How can a binder grip a surface where oily side chains lie among charged lysines and an arginine, spread over helices and loops? That is the chemical problem posed by this site on ribosome-binding factor A from Gammaproteobacteria. The binder is a nanobody, with three binding loops called CDR1, CDR2 and CDR3. All structures and changes in binding here come from computation, not measurement.

Target sequence: MKMSKTIKKLNDRLVIAVEKLAVQAKEELPGFARLEHSVKFDLFPGSLLVSCYFETHDDLDKAKSSEKKYQKKLHNMLMKQGILLKEPTHNLKFYVQPKTEQSA

Starting nanobody: QVQLVESGGGSVQAGGSLRLSCAASGNIRSIKTMGWFRQGPGKEREGVASIRTSDGDAYYTDSVKGRFTISQDNAKNTIYLQMNSLKPEDTAMYFCAGQGIDGLLTIDPDFYDYWGRGTQVTVSS

Predicted structure:
């Protein structure tokens, strides 16, 4: 699938913002595992979902009070790059990391 | 396709004001953000201000904050740049531009797909 120059540039800025948030989350949130994001650019900005994963359900429960803080951090980081989210509380959510089969 | 036509450029003394207009025609539903850009003598094209057409949210480069205002009249498919307290450093060819990705309010010219031919603004000391 070809990505236009404009979409590639937008994607690059989204990646930078997510990476910066991951550094902050690793420092601040016990049990933080990783951030992922997904987007459909023809439905942007509403289709942007940044998923913040925690190792255990207990880690998530302790971190839940910070979810709004991180939604605001994402919104502010993107706004500084000229990207305005419409409903920032829908663009970032906390989850427990999906269980996967252990590799050998 | 989209056509953008700027007007309102001219010469003014430092401290004066000008209002630029940019009328959009054609497939205007595809435009989600419009902006003003400028290119001074010997300089690269730089972003000045942008506006999200759906709600009128605006972004400005630091050097024009408090002096320039971008606005829109959706009934006329037109955006404006009110330029107050003009300085000789504001002398440039001013371009109107548009782009079709919702949520982008950037003033980076690489994000803009549609461009006008420009209107000259000259500010004398």

Residues are numbered sequentially along each chain, not by an antibody scheme. Each mutant is made from, and compared with, the current lead, meaning the best nanobody so far.

Problem: What happens when CDR3 takes three mutations, glutamine 99 to glycine, isoleucine 101 to arginine and leucine 104 to phenylalanine?

Solution: The predicted effect is negative. Neither this mutant nor the starting nanobody can be placed reliably on the target, so contacts offer no explanation. The starting design remains the current lead.

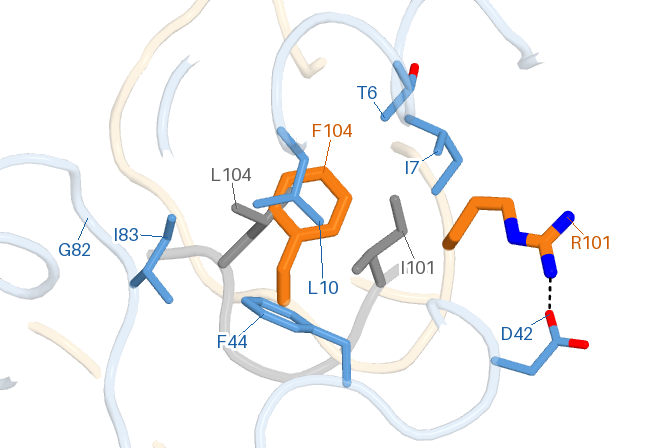
Leucine 104 to phenylalanine and isoleucine 101 to arginine, with old side chains gray, new ones orange and target residues, including Thr6, Leu10 and Phe44, blue. Each close-up shows one of several predicted models, with close polar atoms joined by dashes; the text follows the consensus of the predictions, so the two can differ.

Problem: How does aspartate 108 to threonine, in CDR3, fare?

Solution: It ranks about the same and is not kept. The mutation removes a negative charge, but the binding arrangement is uncertain both before and after.

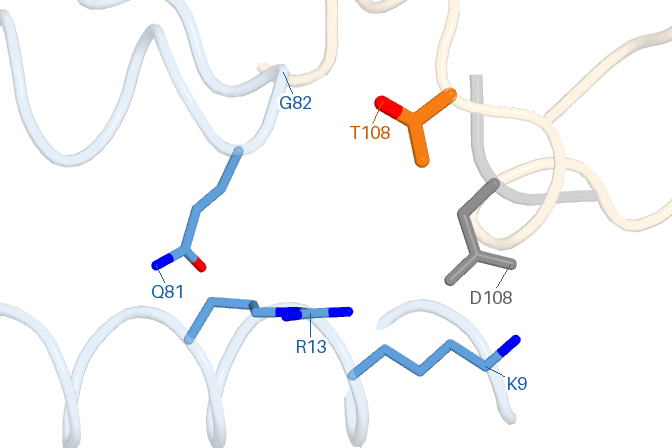
Aspartate 108 to threonine, with target Lys9, Arg13, Gln81 and Gly82.

Problem: What does leucine 104 to valine do in CDR3?

Solution: This mutant is predicted to bind more tightly and becomes the current lead. The nanobody now takes a well-defined position, with Val104 against the target's Leu10. Valine is shorter than leucine and branches nearer the backbone, which may help the loop settle onto this nonpolar patch.

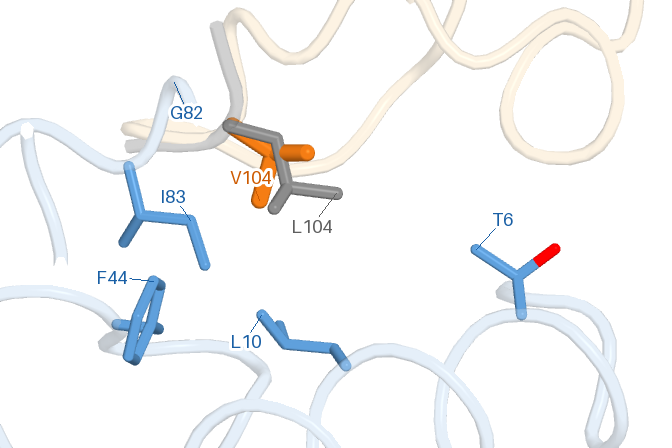
Leucine 104 to valine, with target Leu10, Phe44 and Ile83.

Problem: What follows from phenylalanine 111 to tryptophan, also in CDR3?

Solution: The mutant ranks lower. Phe111 lies against target Thr6, Lys9, Leu10 and Arg13, and tryptophan keeps all but Thr6, which binder Asp113 now touches. Binder Thr106 loses its backbone hydrogen bond to target Gly82, and binder Asp108 its salt bridge to target Arg13. The larger ring seems to shift the surrounding loop.

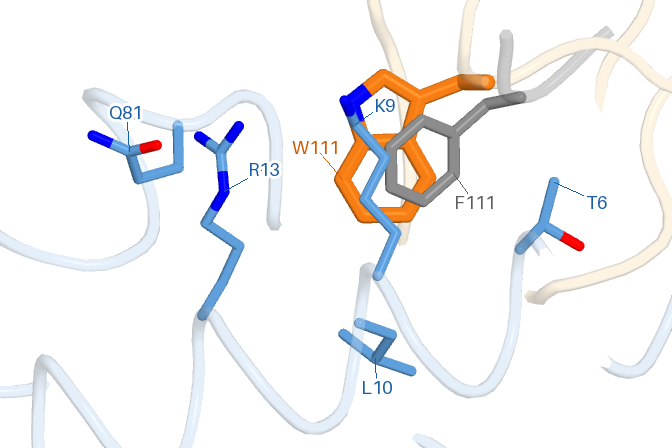
Phenylalanine 111 to tryptophan, with target Thr6, Lys9, Leu10 and Arg13.

Problem: What if tyrosine 59 to phenylalanine in CDR2 joins leucine 105 to threonine and threonine 106 to aspartate in CDR3?

Solution: The predicted effect is strongly negative. In the current lead, Tyr59 grazes target Lys80, Leu105 rests on target Leu84, and both Leu105 and Thr106 form backbone hydrogen bonds with target Gly82. The mutant has no dependable placement. That backbone pairing may be disturbed, but no single mutation can be blamed.

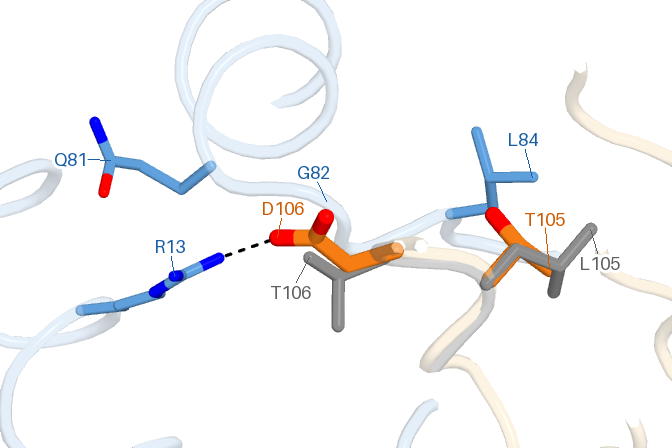
Threonine 106 to aspartate and leucine 105 to threonine, with target Arg13, Gly82 and Leu84.

Problem: How does CDR3 respond to valine 104 to threonine?

Solution: Predicted binding is far weaker. Val104 touches target Leu10, whereas the threonine mutant has no clear position on the target. The two side chains are nearly the same shape, so the likely cost is putting a hydroxyl in place of a methyl in oily surroundings.

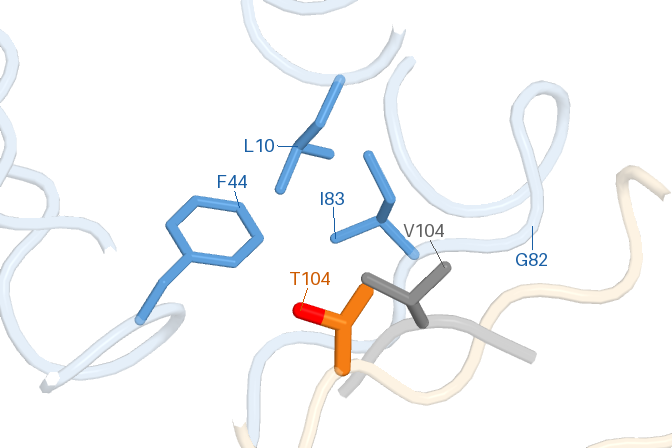
Valine 104 to threonine, with target Leu10, Phe44 and Ile83.

Problem: What comes of aspartate 110 to glutamate in CDR3?

Solution: The predicted effect is neutral, and Asp110 stays. Both acids lie against target Lys9 and form a salt bridge with it. The longer glutamate also reaches target Lys5, with no evident benefit.

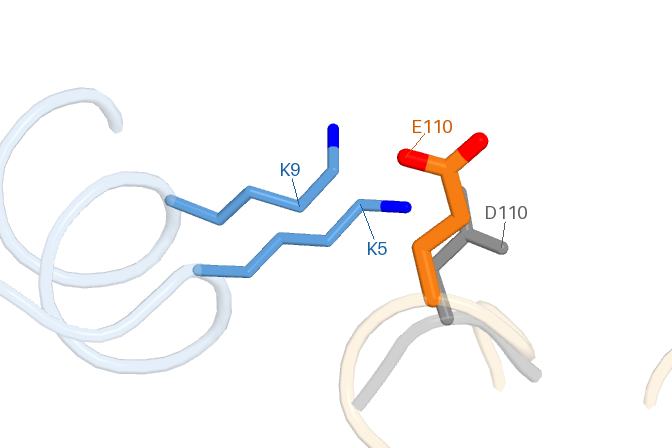
Aspartate 110 to glutamate, with target Lys5 and Lys9.

Problem: In CDR2, what is the effect of tyrosine 59 to tryptophan?

Solution: The ranking is essentially unchanged, so Tyr59 is retained. Tyrosine only brushes target Lys80, while tryptophan leans on target Met79 and Gly82. Added contact does not necessarily mean tighter predicted binding.

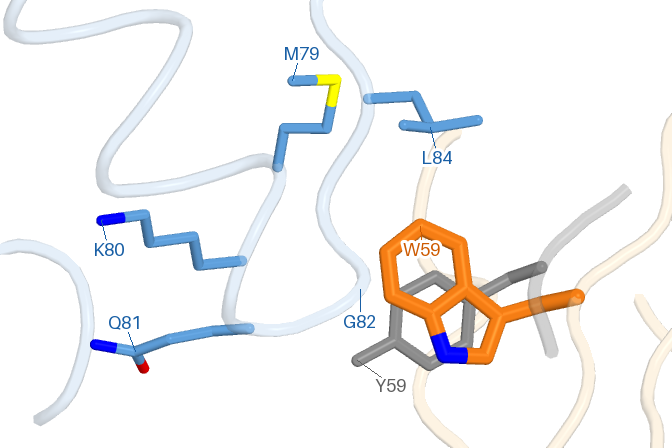
Tyrosine 59 to tryptophan, with target Met79, Lys80 and Gly82.

Problem: How does arginine 52 to tryptophan in CDR2 fare alongside isoleucine 101 to glutamine and glycine 103 to leucine in CDR3?

Solution: The mutant ranks far lower and cannot be placed with confidence. Removing Arg52 should relieve repulsion from target Lys86. However, Ile101 nestles against target Thr6, Leu10 and Phe44, and Gly103 pairs its backbone with target Leu84. Polarity at 101 or bulk at 103 could spoil those contacts, though the three effects cannot be separated.

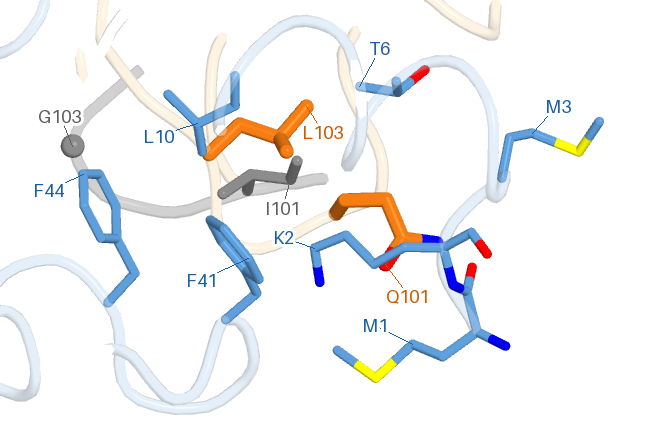
Isoleucine 101 to glutamine and glycine 103 to leucine, overlaid on the earlier design's position, with target Thr6, Leu10 and Phe44.

Problem: What about tyrosine 59 to glutamine in CDR2?

Solution: This mutant is predicted to bind much more weakly, and its placement becomes uncertain. Tyrosine's faint contact with target Lys80 does not explain so large a drop. Since tryptophan is tolerated, an aromatic ring here may support the nanobody's own structure.

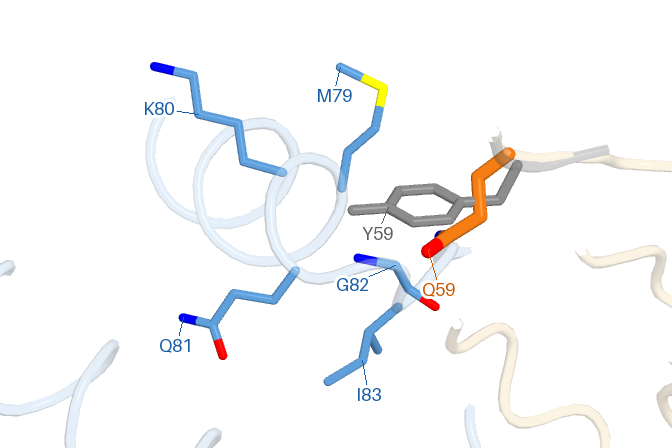
Tyrosine 59 to glutamine, overlaid on the earlier design's position, with target Met79, Lys80 and Gly82.

Problem: Where does aspartate 108 to glycine, in CDR3, rank?

Solution: It ranks lower. Asp108 forms salt bridges with target Lys9 and Arg13, which glycine cannot do, and no reliable complex emerges. Lost charge or added flexibility may be responsible. Threonine makes little difference in the starting design, but that design has no defined interface to lose.

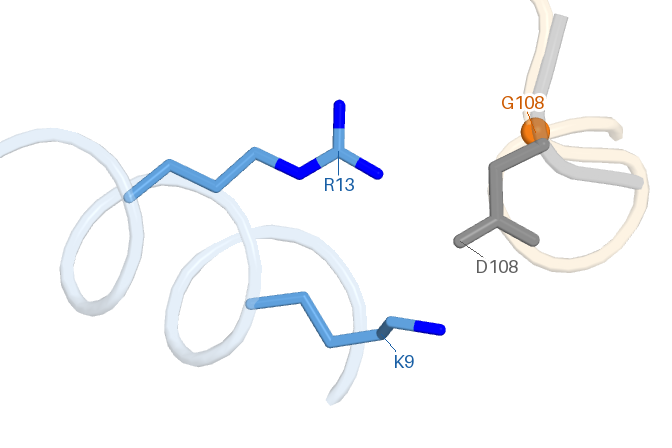
Aspartate 108 to glycine, overlaid on the earlier design's position, with target Lys9 and Arg13.

Problem: What does phenylalanine 111 to tyrosine do in CDR3?

Solution: Its predicted effect is large and negative. Phe111 lies along target Thr6, Lys9, Leu10 and Arg13, but with tyrosine the binding arrangement is unresolved. The only addition is a hydroxyl, which may crowd the site or be buried without a hydrogen-bond partner.

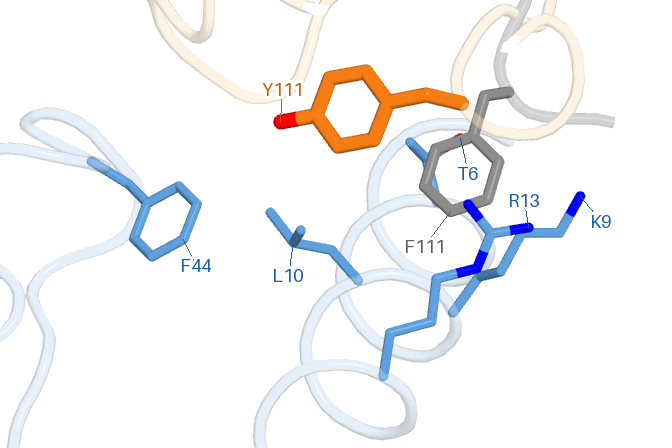
Phenylalanine 111 to tyrosine, with target Thr6, Lys9, Leu10 and Arg13.

Problem: What results from tyrosine 59 to histidine in CDR2, plus isoleucine 101 to tryptophan and glycine 103 to lysine in CDR3?

Solution: Much weaker binding is predicted, with no trustworthy placement. The mutations affect the light touch of Tyr59 on target Lys80, the fit of Ile101 among target Thr6, Leu10 and Phe44, and the backbone bond from Gly103 to target Leu84. Crowding in CDR3 is plausible, although histidine may also contribute.

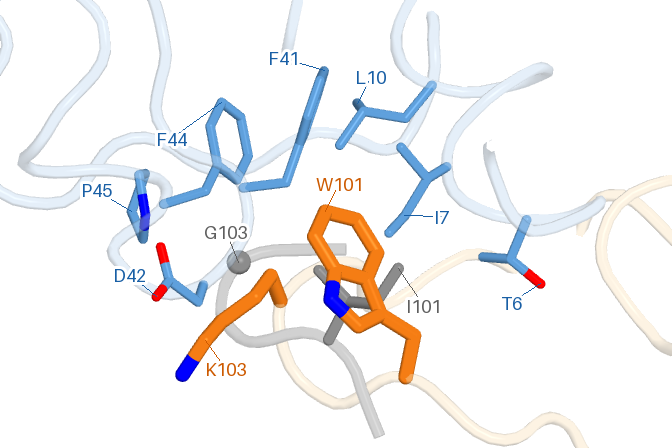
Isoleucine 101 to tryptophan and glycine 103 to lysine, with target Thr6, Ile7, Leu10 and Phe44.

Problem: What happens when CDR3 combines leucine 105 to glutamate, isoleucine 107 to phenylalanine and phenylalanine 111 to tryptophan?

Solution: The mutant ranks far higher, and all three mutations join Val104 in the current lead. Glu105 keeps the backbone hydrogen bond to target Gly82 and rests against that residue instead of target Leu84. Position 107 makes no lasting target contact before or after. Trp111 covers target Thr6, Lys9 and Leu10, exchanging Arg13 for Ile83.

Elsewhere, binder Lys32 gains a hydrogen bond to the backbone of target Asp42, the backbone of binder Tyr112 bonds to target Lys5, and binder Asp113 meets target Thr6. Lost are the backbone bond from binder Thr106 to target Gly82, the salt bridge from binder Asp108 to target Arg13, and the packing of binder Asp110 against target Lys9. Because tryptophan alone ranks lower, the other mutations may let the loop seat it differently, but the credit belongs to the combination.

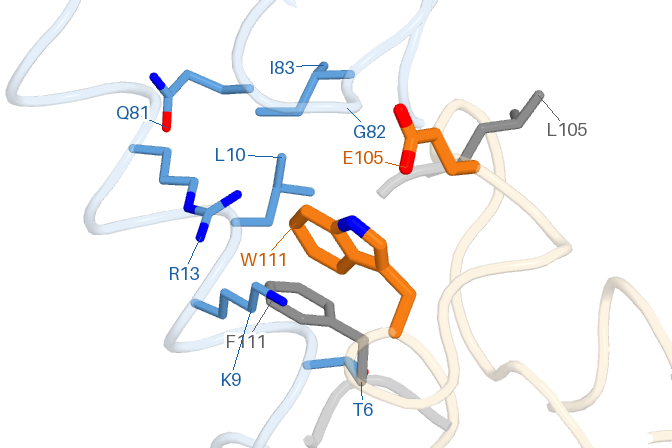
Phenylalanine 111 to tryptophan and leucine 105 to glutamate, with target Thr6, Lys9, Leu10, Gly82 and Ile83.

Problem: How does lysine 32 to arginine in CDR1 fare with aspartate 102 to serine and aspartate 113 to glutamate in CDR3?

Solution: The predicted effect is negative. Arg32 only skims target Asp42, losing lysine's hydrogen bond. Asp102 sits against target Pro45 and forms a salt bridge with target Lys86, whereas serine just grazes target Phe44 and Pro45. Glu113 bonds to target Ser4 and Thr6 but loses aspartate's hold on the Thr6 backbone, and binder Tyr112 releases target Lys5. Any of these polar losses could contribute.

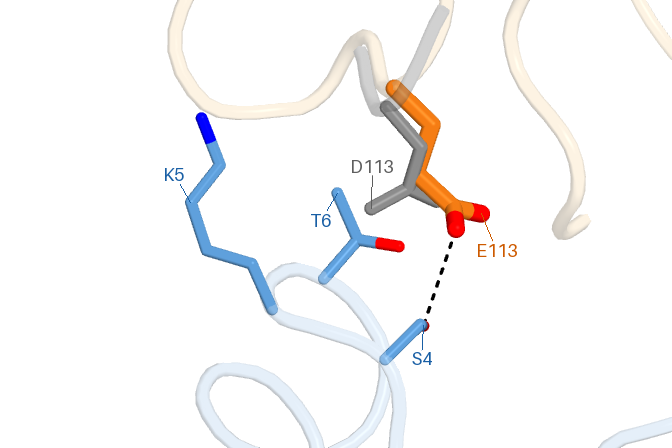
Aspartate 113 to glutamate, with target Ser4, Lys5 and Thr6.

Problem: What comes of tyrosine 112 to asparagine in CDR3?

Solution: The mutant is predicted to bind more weakly. The backbone bond to target Lys5 gives way to a slight touch on target Thr6. Binder Asp113 gains a hydrogen bond to target Ser4, but binder Lys32 loses its bond to target Asp42. Since Tyr112 bonds through its backbone, its ring probably helps indirectly, by positioning the loop.

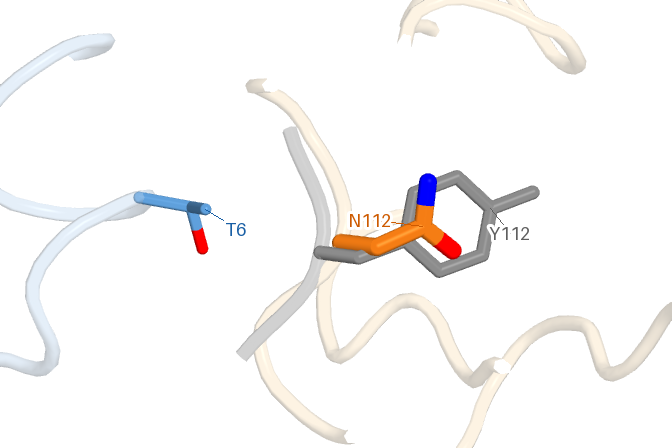
Tyrosine 112 to asparagine, with target Thr6.

Problem: How does tryptophan 111 to isoleucine, in CDR3, compare?

Solution: It ranks far lower. Isoleucine still touches target Lys9 and Leu10, and its backbone bonds to target Thr6, but it no longer reaches target Ile83. Binder Ile101, Val104 and Glu105 gain contacts with target Phe44, Leu10 and Leu84, respectively, while binder Lys32, Tyr112 and Asp113 lose hydrogen bonds to target Asp42, Lys5 and the Thr6 backbone. The broad ring appears to hold this version of the loop where those bonds can form.

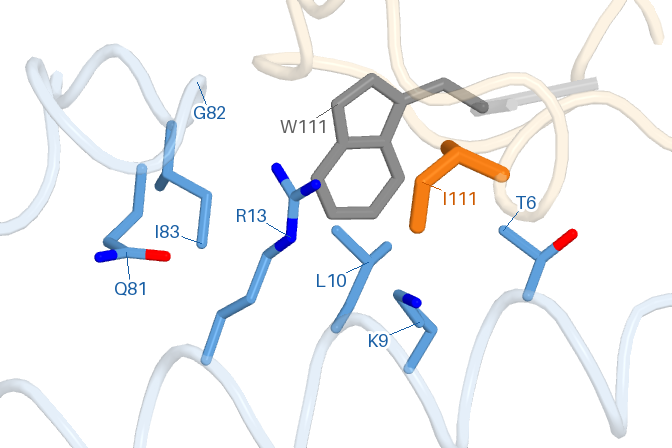
Tryptophan 111 to isoleucine, with target Thr6, Lys9, Leu10 and Ile83.

Problem: What does aspartate 102 to tryptophan do in CDR3?

Solution: The predicted effect is strongly negative, and the nanobody's position becomes uncertain. Asp102 fits against target Pro45 and pairs with target Lys86. Tryptophan cannot form that salt bridge and may be too bulky for the space.

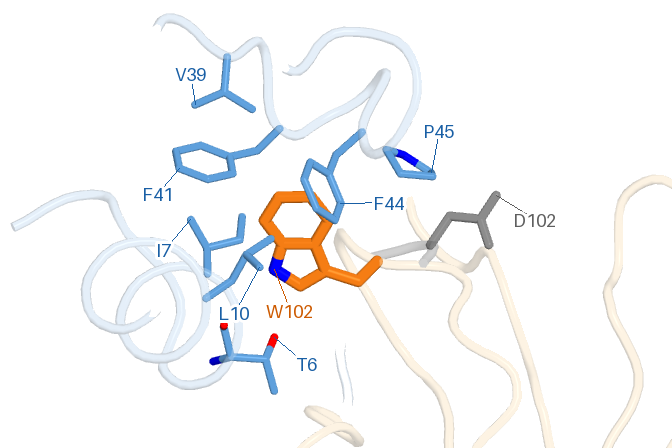
Aspartate 102 to tryptophan, overlaid on the earlier design's position, with target Phe41, Phe44 and Pro45.

The best design overall carries leucine 104 to valine, leucine 105 to glutamate, isoleucine 107 to phenylalanine and phenylalanine 111 to tryptophan. It ranks far higher than the starting nanobody, and its interface is predicted with confidence.

Final sequence: QVQLVESGGGSVQAGGSLRLSCAASGNIRSIKTMGWFRQGPGKEREGVASIRTSDGDAYYTDSVKGRFTISQDNAKNTIYLQMNSLKPEDTAMYFCAGQGIDGVETFDPDWYDYWGRGTQVTVSS

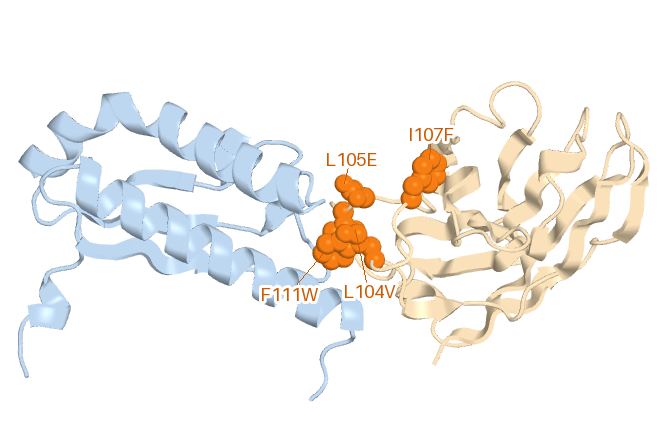
The whole final complex, with the target pale blue, the binder pale orange and side chains that differ from the start as orange spheres.

Against this target, the predictions favor a CDR3 with a nonpolar center. Binder Ile101 covers target Thr6, Ile7 and Leu10, and binder Trp111 spans target Thr6, Lys9, Leu10 and Ile83, although tryptophan is favored only in the company of Glu105 and Phe107. Binder position 104 does best with small, nonpolar valine, even though it is not among the final direct contacts.

Around that center, the predictions favor well-placed polar groups. Binder Gly103 and Glu105 pair their backbones with target Leu84 and Gly82. The short acids at binder positions 102 and 113 engage target Lys86 and Thr6, while binder Lys32 and the Tyr112 backbone bond to target Asp42 and Lys5. Tyrosine or tryptophan suits binder position 59.

The predictions argue against threonine at binder position 104, tyrosine or isoleucine at 111, tryptophan at 102, glutamine at 59, glycine at 108 and asparagine at 112. Larger or more polar residues at 101 and 103 also look unfavorable, though that evidence comes only from combined mutations.